# Mutations in a minibinder against a secretion activator protein

Target, a secretion activator protein from Pseudomonadota: MKYPQAYLIAFERVIGHEGKYQNLYDDRGNWTTGTVGQGECKGTKFGISAMSYPHLNIEQLSIEQAKEVYYHDFWLKLGGDNLHKALMYQLFDASIHHGCWRAMRFLQRAVGTKDDGYYGKKTEAAVKAADHNDVLLKFLADRLDYMNDTKAWRKFSRGWSQRIAENLRLAATDN

Starting minibinder: SYLEPFKNPKFKELFLNKFKKAGLYDDPEAQELLKKIQTPEGEEYLDDFLKDDDQDVLIDQFMPQYQAAREELEQ

This is the structural model for those sequences.
Amino acid sequence: MKYPQAYLIAFERVIGHEGKYQNLYDDRGNWTTGTVGQGECKGTKFGISAMSYPHLNIEQLSIEQAKEVYYHDFWLKLGGDNLHKALMYQLFDASIHHGCWRAMRFLQRAVGTKDDGYYGKKTEAAVKAADHNDVLLKFLADRLDYMNDTKAWRKFSRGWSQRIAENLRLAATDN
Amino acid sequence: SYLEPFKNPKFKELFLNKFKKAGLYDDPEAQELLKKIQTPEGEEYLDDFLKDDDQDVLIDQFMPQYQAAREELEQ
């Protein structure tokens, strides 16, 4: 099997929230430049956007190609085998939404290290020393606080709040 | 400071090589960021940039090059 079982579970959870292909004009993520009306409106499929991947054929993207993108560009860039599976999922889910750098800072704040976005030896040691249940709660709280302060909150707050509520239930299941 | 390592010429060389290999040299927004961080106002500019939720895609293109350069320098 090419992928770890923990990744396959995490991918299924994430893809269940990601929509089908859409190329709405007013969504900057659908544009190869990240600016509405500039470049090509290639859209978003499986949560994979033209803004993030301007050279991909988004409309023709298969679920297997999406699985490879999420694995290579997100899962493998996170703390890896040193994280409890519950934390690994939450970090993975946040990284898809906010990028890997910002998601790592949620983890670092939750364990009380410098929040430089770099998973190094100090972050690893702090994660190993912490109660992962406390870390899960702090991670999700900080992620919600961050989302609350964004300009996009007014448009997406209902869906984003529902995502955090589901992630709290998943944390309780995975811990 | 995120800009302190740039005082080390070896770090700057490693970072610029990774920046170019990542295709960021051809990205106008990435080039503007690189230009701005080299000005006297660069630290403030970078701090504001990293806090901006509209920049998450560019941050995730830029910051991995920074981190990879730091890791390679320490080897």

All structures and binding outcomes described here were predicted by computation, and none was measured.

## Asp60Ser

The Asp60Ser variant's predicted affinity sank far below that of the starting design, which remained the baseline. Asp60, in binder helix 5, had rested against target Gly99 and Cys100 and hydrogen-bonded to the backbone of Cys100 and Trp101. A target helix begins there, and the exposed NH groups at the start of a helix are good partners for a carboxylate. Serine is shorter and uncharged, so it probably could not fill that role, and the variant could not be placed reliably on the target.

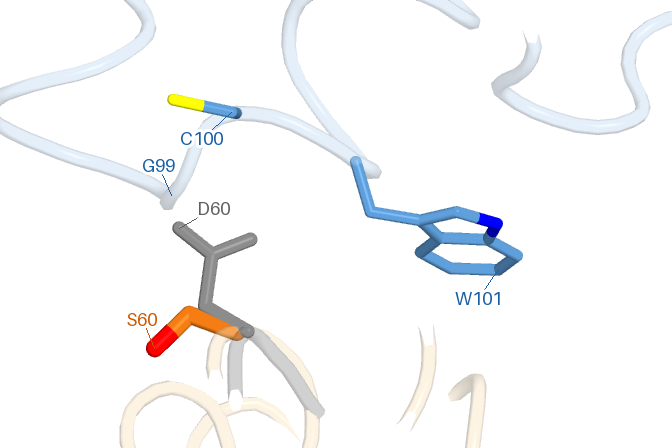
Asp60Ser overlaid on the baseline pose, with the old side chain in gray, the new one in orange, and target Gly99, Cys100 and Trp101 in blue. Each close-up shows one of several predicted models, with close polar atoms joined by dashes; the text follows the consensus of the predictions, so the two can differ.

## Leu50Pro and Lys51Arg

Set against the baseline, the variant with Leu50Pro and Lys51Arg showed far inferior predicted binding and was dropped. In binder helix 4, Leu50 had lain against target Trp101 and made a backbone hydrogen bond to target Arg102, which binder Lys51 only grazed. No dependable bound structure emerged for the variant. Proline removes leucine's reach and tends to disrupt helices, making it a likelier culprit than the conservative arginine, but the two were not separated.

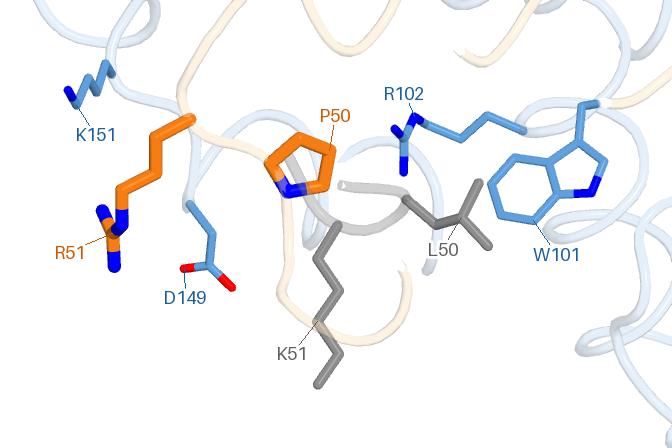
Leu50Pro and Lys51Arg overlaid on the baseline pose, with target Trp101, Arg102, Asp149 and Lys151.

## Gly23Pro and Val57Thr

The modelled interface after Gly23Pro and Val57Thr was plausibly more stable, and this variant became the baseline. Gly23, in a binder loop, had made no lasting contact, whereas Pro23 leaned on target Pro54. In binder helix 5, Thr57 kept valine's contact with target Met51 and added Ser52. Elsewhere, binder Leu24, Pro64 and Gln67 came against target Met51, Trp101 and Asp116, respectively, while binder Glu71 lost its hydrogen bond to target Tyr118.

Proline may have stiffened the loop while supplying nonpolar surface, and threonine's methyl and hydroxyl may have suited a partly polar patch. Neither mutation could be credited alone.

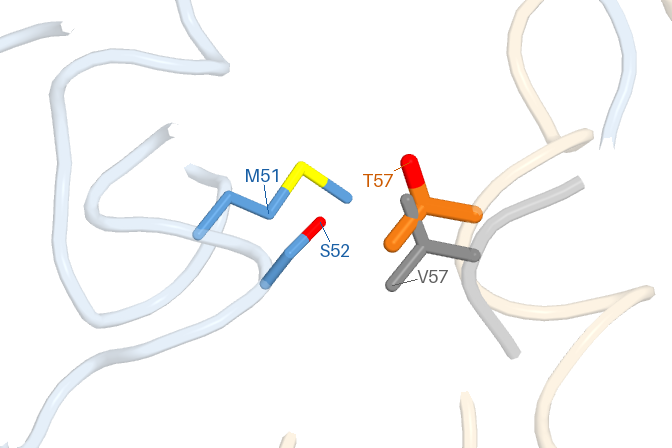
Val57Thr beside target Met51 and Ser52.

## Leu50Gln and Glu71Gln

Computed affinity following Leu50Gln and Glu71Gln turned out much lower, so neither was kept. Binder Leu50 had engaged target Trp101 and Arg102, while Glu71 in binder helix 5 had rested on target Tyr118. The variant's position on the target was too uncertain to assign new contacts. A polar amide was plausibly a poor substitute for leucine beside an indole ring, although the lost charge at position 71 could also have mattered.

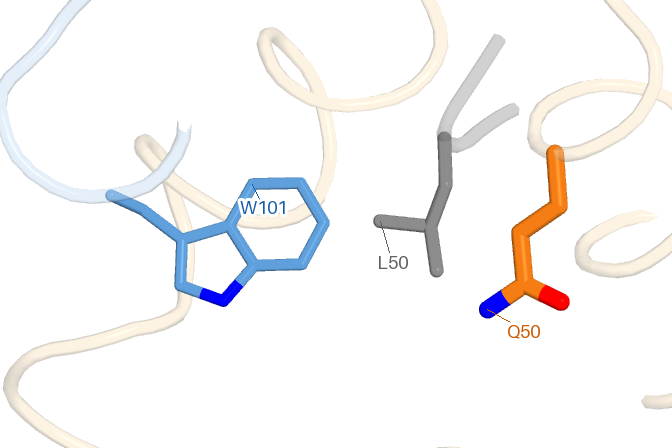
Leu50Gln superimposed on the baseline pose, next to target Trp101.

## Gln67Phe

Introduced into this binder, Gln67Phe was a large improvement for predicted binding and was carried forward. Gln67, in helix 5, had touched target Asp116 and Tyr118 and hydrogen-bonded to the Asp116 backbone. Phe67 instead settled against target Trp101, Gly117 and Tyr118. Aromatic side chains beside a glycine offer both room and nonpolar surface, which probably suited a phenyl ring better than an amide.

Other contacts shifted too. Binder Tyr2 gained a hydrogen bond to the target Asp116 backbone, and binder Glu71 regained its bond to Tyr118. Binder Asp53 lost a hydrogen bond to the target Lys151 backbone, and binder Pro64 parted from Trp101.

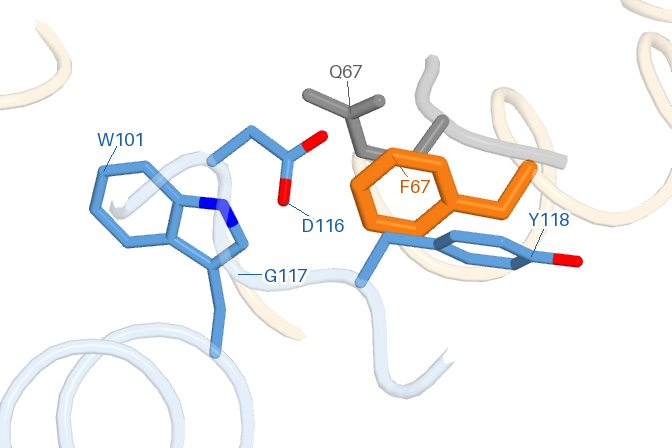
Gln67Phe among target Trp101, Asp116, Gly117 and Tyr118.

## Leu50Gln

The Leu50Gln variant's expected affinity fell far below the baseline, and leucine stayed. Binder Leu50 had still been lying against target Trp101, with its backbone hydrogen bond to Arg102, but glutamine yielded no trustworthy bound arrangement. In this background, then, Leu50Gln was damaging without Glu71Gln. Since glutamine can make the same backbone bonds as leucine, the loss of hydrophobic contact was the likelier cause. A need for leucine's bulk would also fit the proline result.

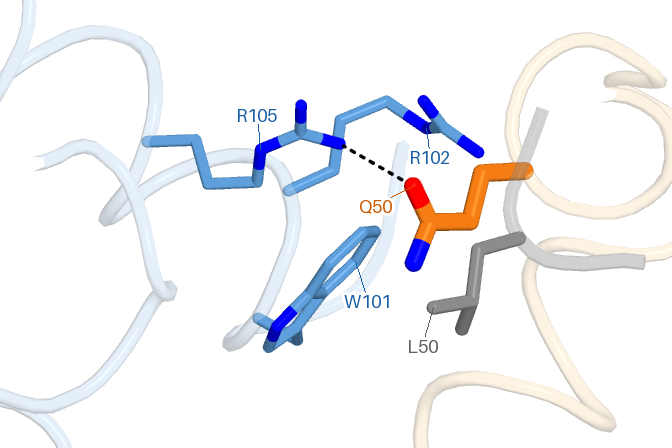
Leu50Gln with target Trp101, Arg102 and Arg105.

## Asp56Thr

Compared with the baseline, the Asp56Thr variant was about equal in predicted binding, so aspartate was retained. Asp56, in binder helix 5, had contacted target His98 and formed a salt bridge with Arg102. Thr56 kept the His98 contact and hydrogen-bonded to Arg102 instead. Binder Tyr2 also gained contact with target Trp101, and binder Asp52 a backbone hydrogen bond to Arg102. The charge at position 56 thus appeared dispensable, perhaps because these new interactions compensated for it.

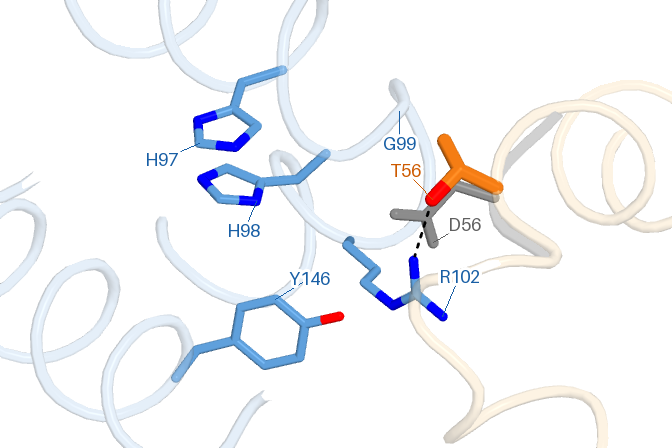
Asp56Thr with target His97, His98, Gly99, Arg102 and Tyr146.

## Asp53Thr and Glu71Val

The interface after Asp53Thr and Glu71Val was predicted to be far less stable, and the baseline stood. Asp53, in the binder loop between helices 4 and 5, had sat against target Thr150. Binder Glu71 had both touched and hydrogen-bonded to target Tyr118. The variant gave no convincing complex. Valine's side chain cannot make that hydrogen bond, and each mutation exchanged a negative charge for a beta-branched residue, so either or both could have been responsible.

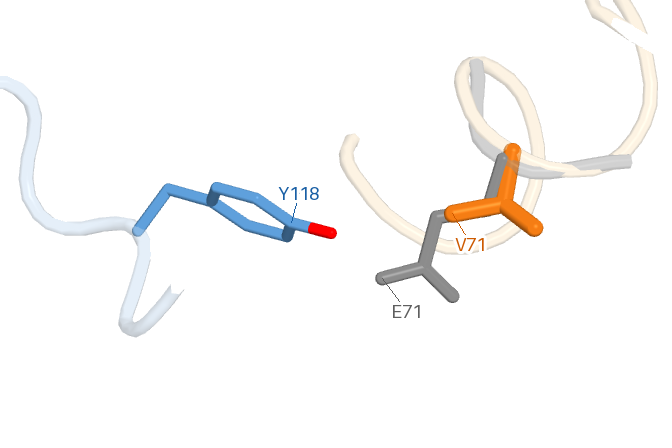
Glu71Val overlaid on the baseline pose, beside target Tyr118.

## Asp53Tyr

Predicted affinity following Asp53Tyr came out much lower, and the mutation was discarded. Binder Asp53 had fitted against Thr150 in a target loop, whereas tyrosine left the binding geometry unresolved. The large ring may have crowded that loop, and removing a negative charge near target Lys151 may have added to the cost. A preference for aspartate would be consistent with the preceding variant as well.

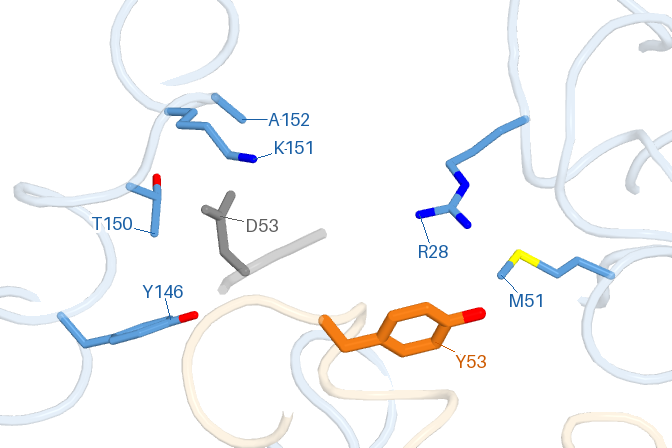
Asp53Tyr superimposed on the baseline pose, with target Arg28, Met51, Tyr146, Thr150, Lys151 and Ala152.

## Asp60Phe

Asp60Phe was a large setback for modelled binding and was not adopted. Binder Asp60 had nestled against target Gly99 and Cys100, bonding to the backbone of Cys100 and Trp101. The variant's contacts could not be established, but a phenyl ring cannot replace those hydrogen bonds. The residue that had helped at position 67 probably met polar backbone here, even though both positions bordered the same target tryptophan.

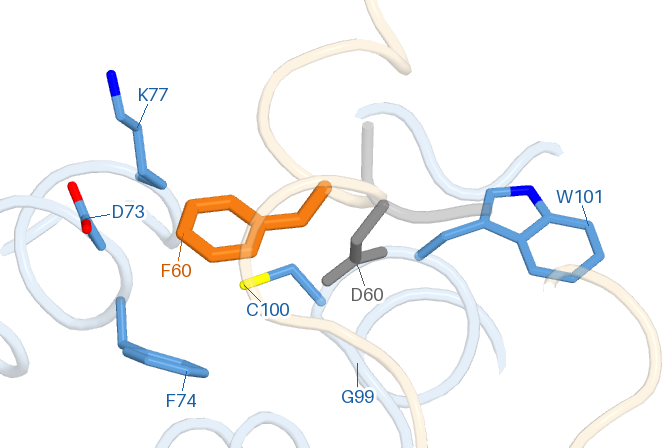
Asp60Phe with target Asp73, Phe74, Lys77, Gly99, Cys100 and Trp101.

## Asp60Tyr

The Asp60Tyr variant's computed affinity dropped far below the baseline, which was kept. Again, no reliable bound structure was obtained. Tyrosine can hydrogen-bond, but its hydroxyl sits at the far end of a bulky ring, probably out of position for the target backbone at Cys100 and Trp101. Together, serine, phenylalanine and tyrosine suggested that this site depended on aspartate's combination of length and charge.

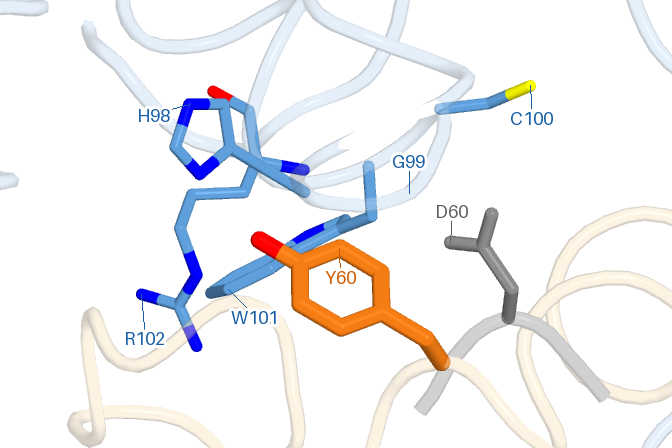
Asp60Tyr overlaid on the baseline pose, with target His98, Gly99, Cys100, Trp101 and Arg102.

## Asp52Leu

Set against the baseline, the Asp52Leu variant was far inferior in predicted binding and went no further. Asp52, in the binder loop after helix 4, had formed a salt bridge with target Lys151. With leucine, the binder had no well-defined placement. A hydrocarbon side chain cannot pair with lysine's charge, so the missing salt bridge was a reasonable explanation, although a change in the loop's shape was also possible.

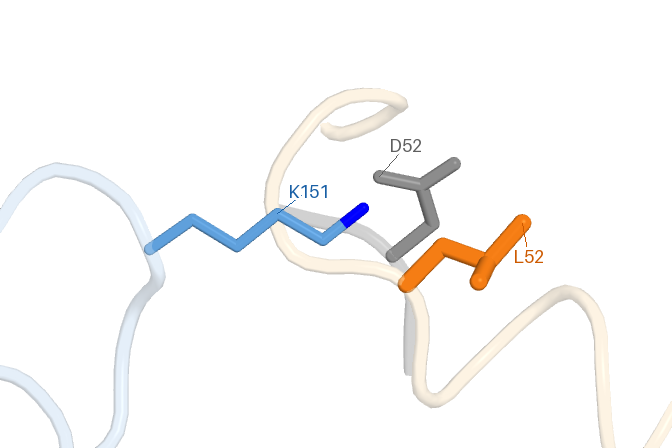
Asp52Leu beside target Lys151.

## Thr57Met

The modelled interface after Thr57Met was plausibly less stable, so threonine remained. Binder Thr57 had touched both Met51 and Ser52 of the target, while Met57 touched only Met51. Binder Asp27 also lost contact with target Thr33. The long, flexible methionine may have fitted this target loop less neatly than compact threonine. Like the original valine, it lacked a hydroxyl and missed Ser52.

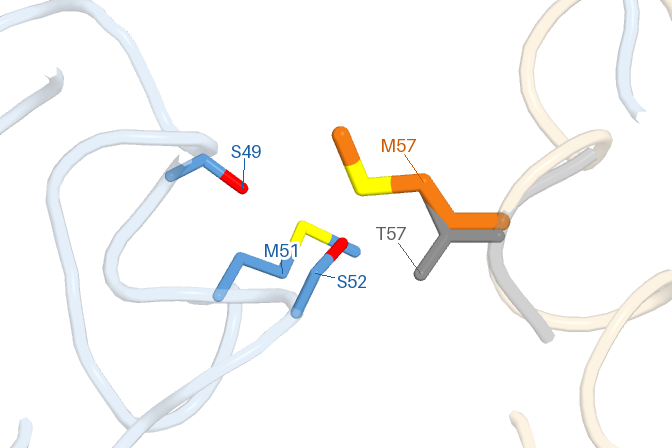
Thr57Met with target Ser49, Met51 and Ser52.

## Leu24Gly and Asp56Asn

Expected affinity following Leu24Gly and Asp56Asn turned out lower, leaving the baseline unchanged. Leu24, in a binder loop, had leaned on target Met51, and glycine kept no steady hold there. Binder Asn56 exchanged the salt bridge with target Arg102 for a hydrogen bond, touched His98 and Gly99, and bonded to the backbone of His97 and His98.

Elsewhere, binder Asp54 met target Arg28, and binder Thr57 hydrogen-bonded to target Ser52. However, binder Pro23 and Asp27 parted from target Pro54 and Thr33, respectively, and binder Glu29 lost its salt bridge with Arg28. These losses clustered near position 24, suggesting that glycine loosened the loop, though neither mutation was tested alone.

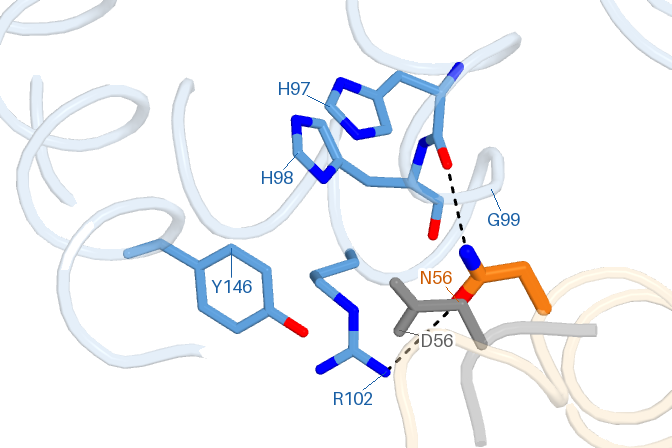
Asp56Asn with target His97, His98, Gly99, Arg102 and Tyr146.

## Pro64Asp

Introduced into the baseline, Pro64Asp was an improvement for predicted binding and was kept. Pro64, in binder helix 5, had no persistent target contact at this stage, whereas Asp64 formed a salt bridge with target Lys77. Binder Tyr2 also came against target Trp101 and hydrogen-bonded to it, while binder Asp27 lost contact with target Thr33. The new charge pair probably helped, and removing a proline may also have relaxed the helix.

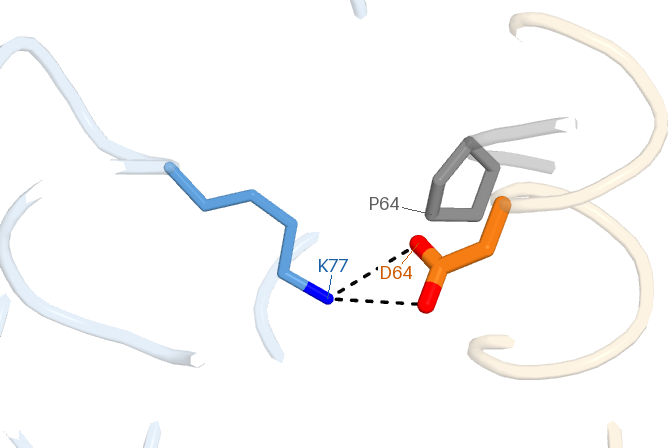
Pro64Asp beside target Lys77.

## The design with Gly23Pro, Val57Thr, Pro64Asp and Gln67Phe

The best design overall carried these four mutations. It was predicted to bind far better than the starting design, and its interface was modelled with confidence.

Final sequence: SYLEPFKNPKFKELFLNKFKKAPLYDDPEAQELLKKIQTPEGEEYLDDFLKDDDQDTLIDQFMDQYFAAREELEQ

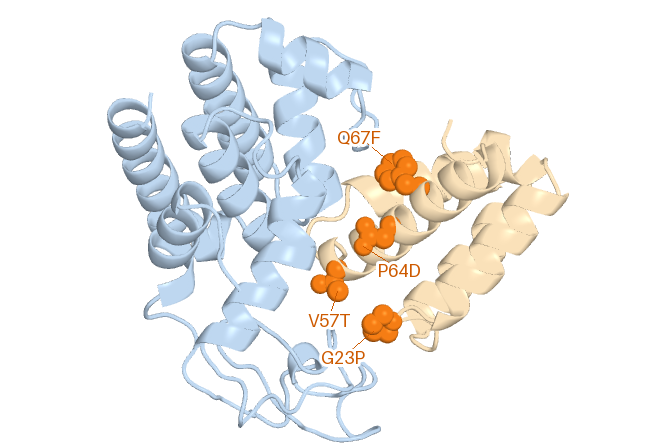
The final complex, with the target in pale blue, the binder in pale orange, and the side chains from Gly23Pro, Val57Thr, Pro64Asp and Gln67Phe as orange spheres.

## What this target wants from a binder

The predictions favored a hydrophobic cluster around target Trp101, supplied by binder Leu50, Ile59, Met63 and Phe67, with Tyr2 adding a hydrogen bond. Leucine mattered at position 50, and an aromatic ring at 67, which also reached target Gly117 and Tyr118, brought a large predicted gain.

They also favored well-placed aspartates: binder Asp60 at the target backbone of Cys100 and Trp101, Asp52 and Asp53 at the target loop from Thr150 to Ala152, and Asp64 opposite target Lys77. Binder position 56 was more tolerant and accepted neutral threonine. Near target Met51 and Pro54, the preferred binder combination was compact Thr57 with nonpolar Pro23 and Leu24, although the contributions of those loop residues were not isolated.

The predictions argued against serine or aromatic residues at binder position 60, glutamine and probably proline at 50, leucine at 52, tyrosine at 53, methionine at 57 and, less certainly, glycine at 24. Added nonpolar bulk was favored where it met the target's aromatic surface, and disfavored where it replaced an aspartate facing backbone or a positive charge.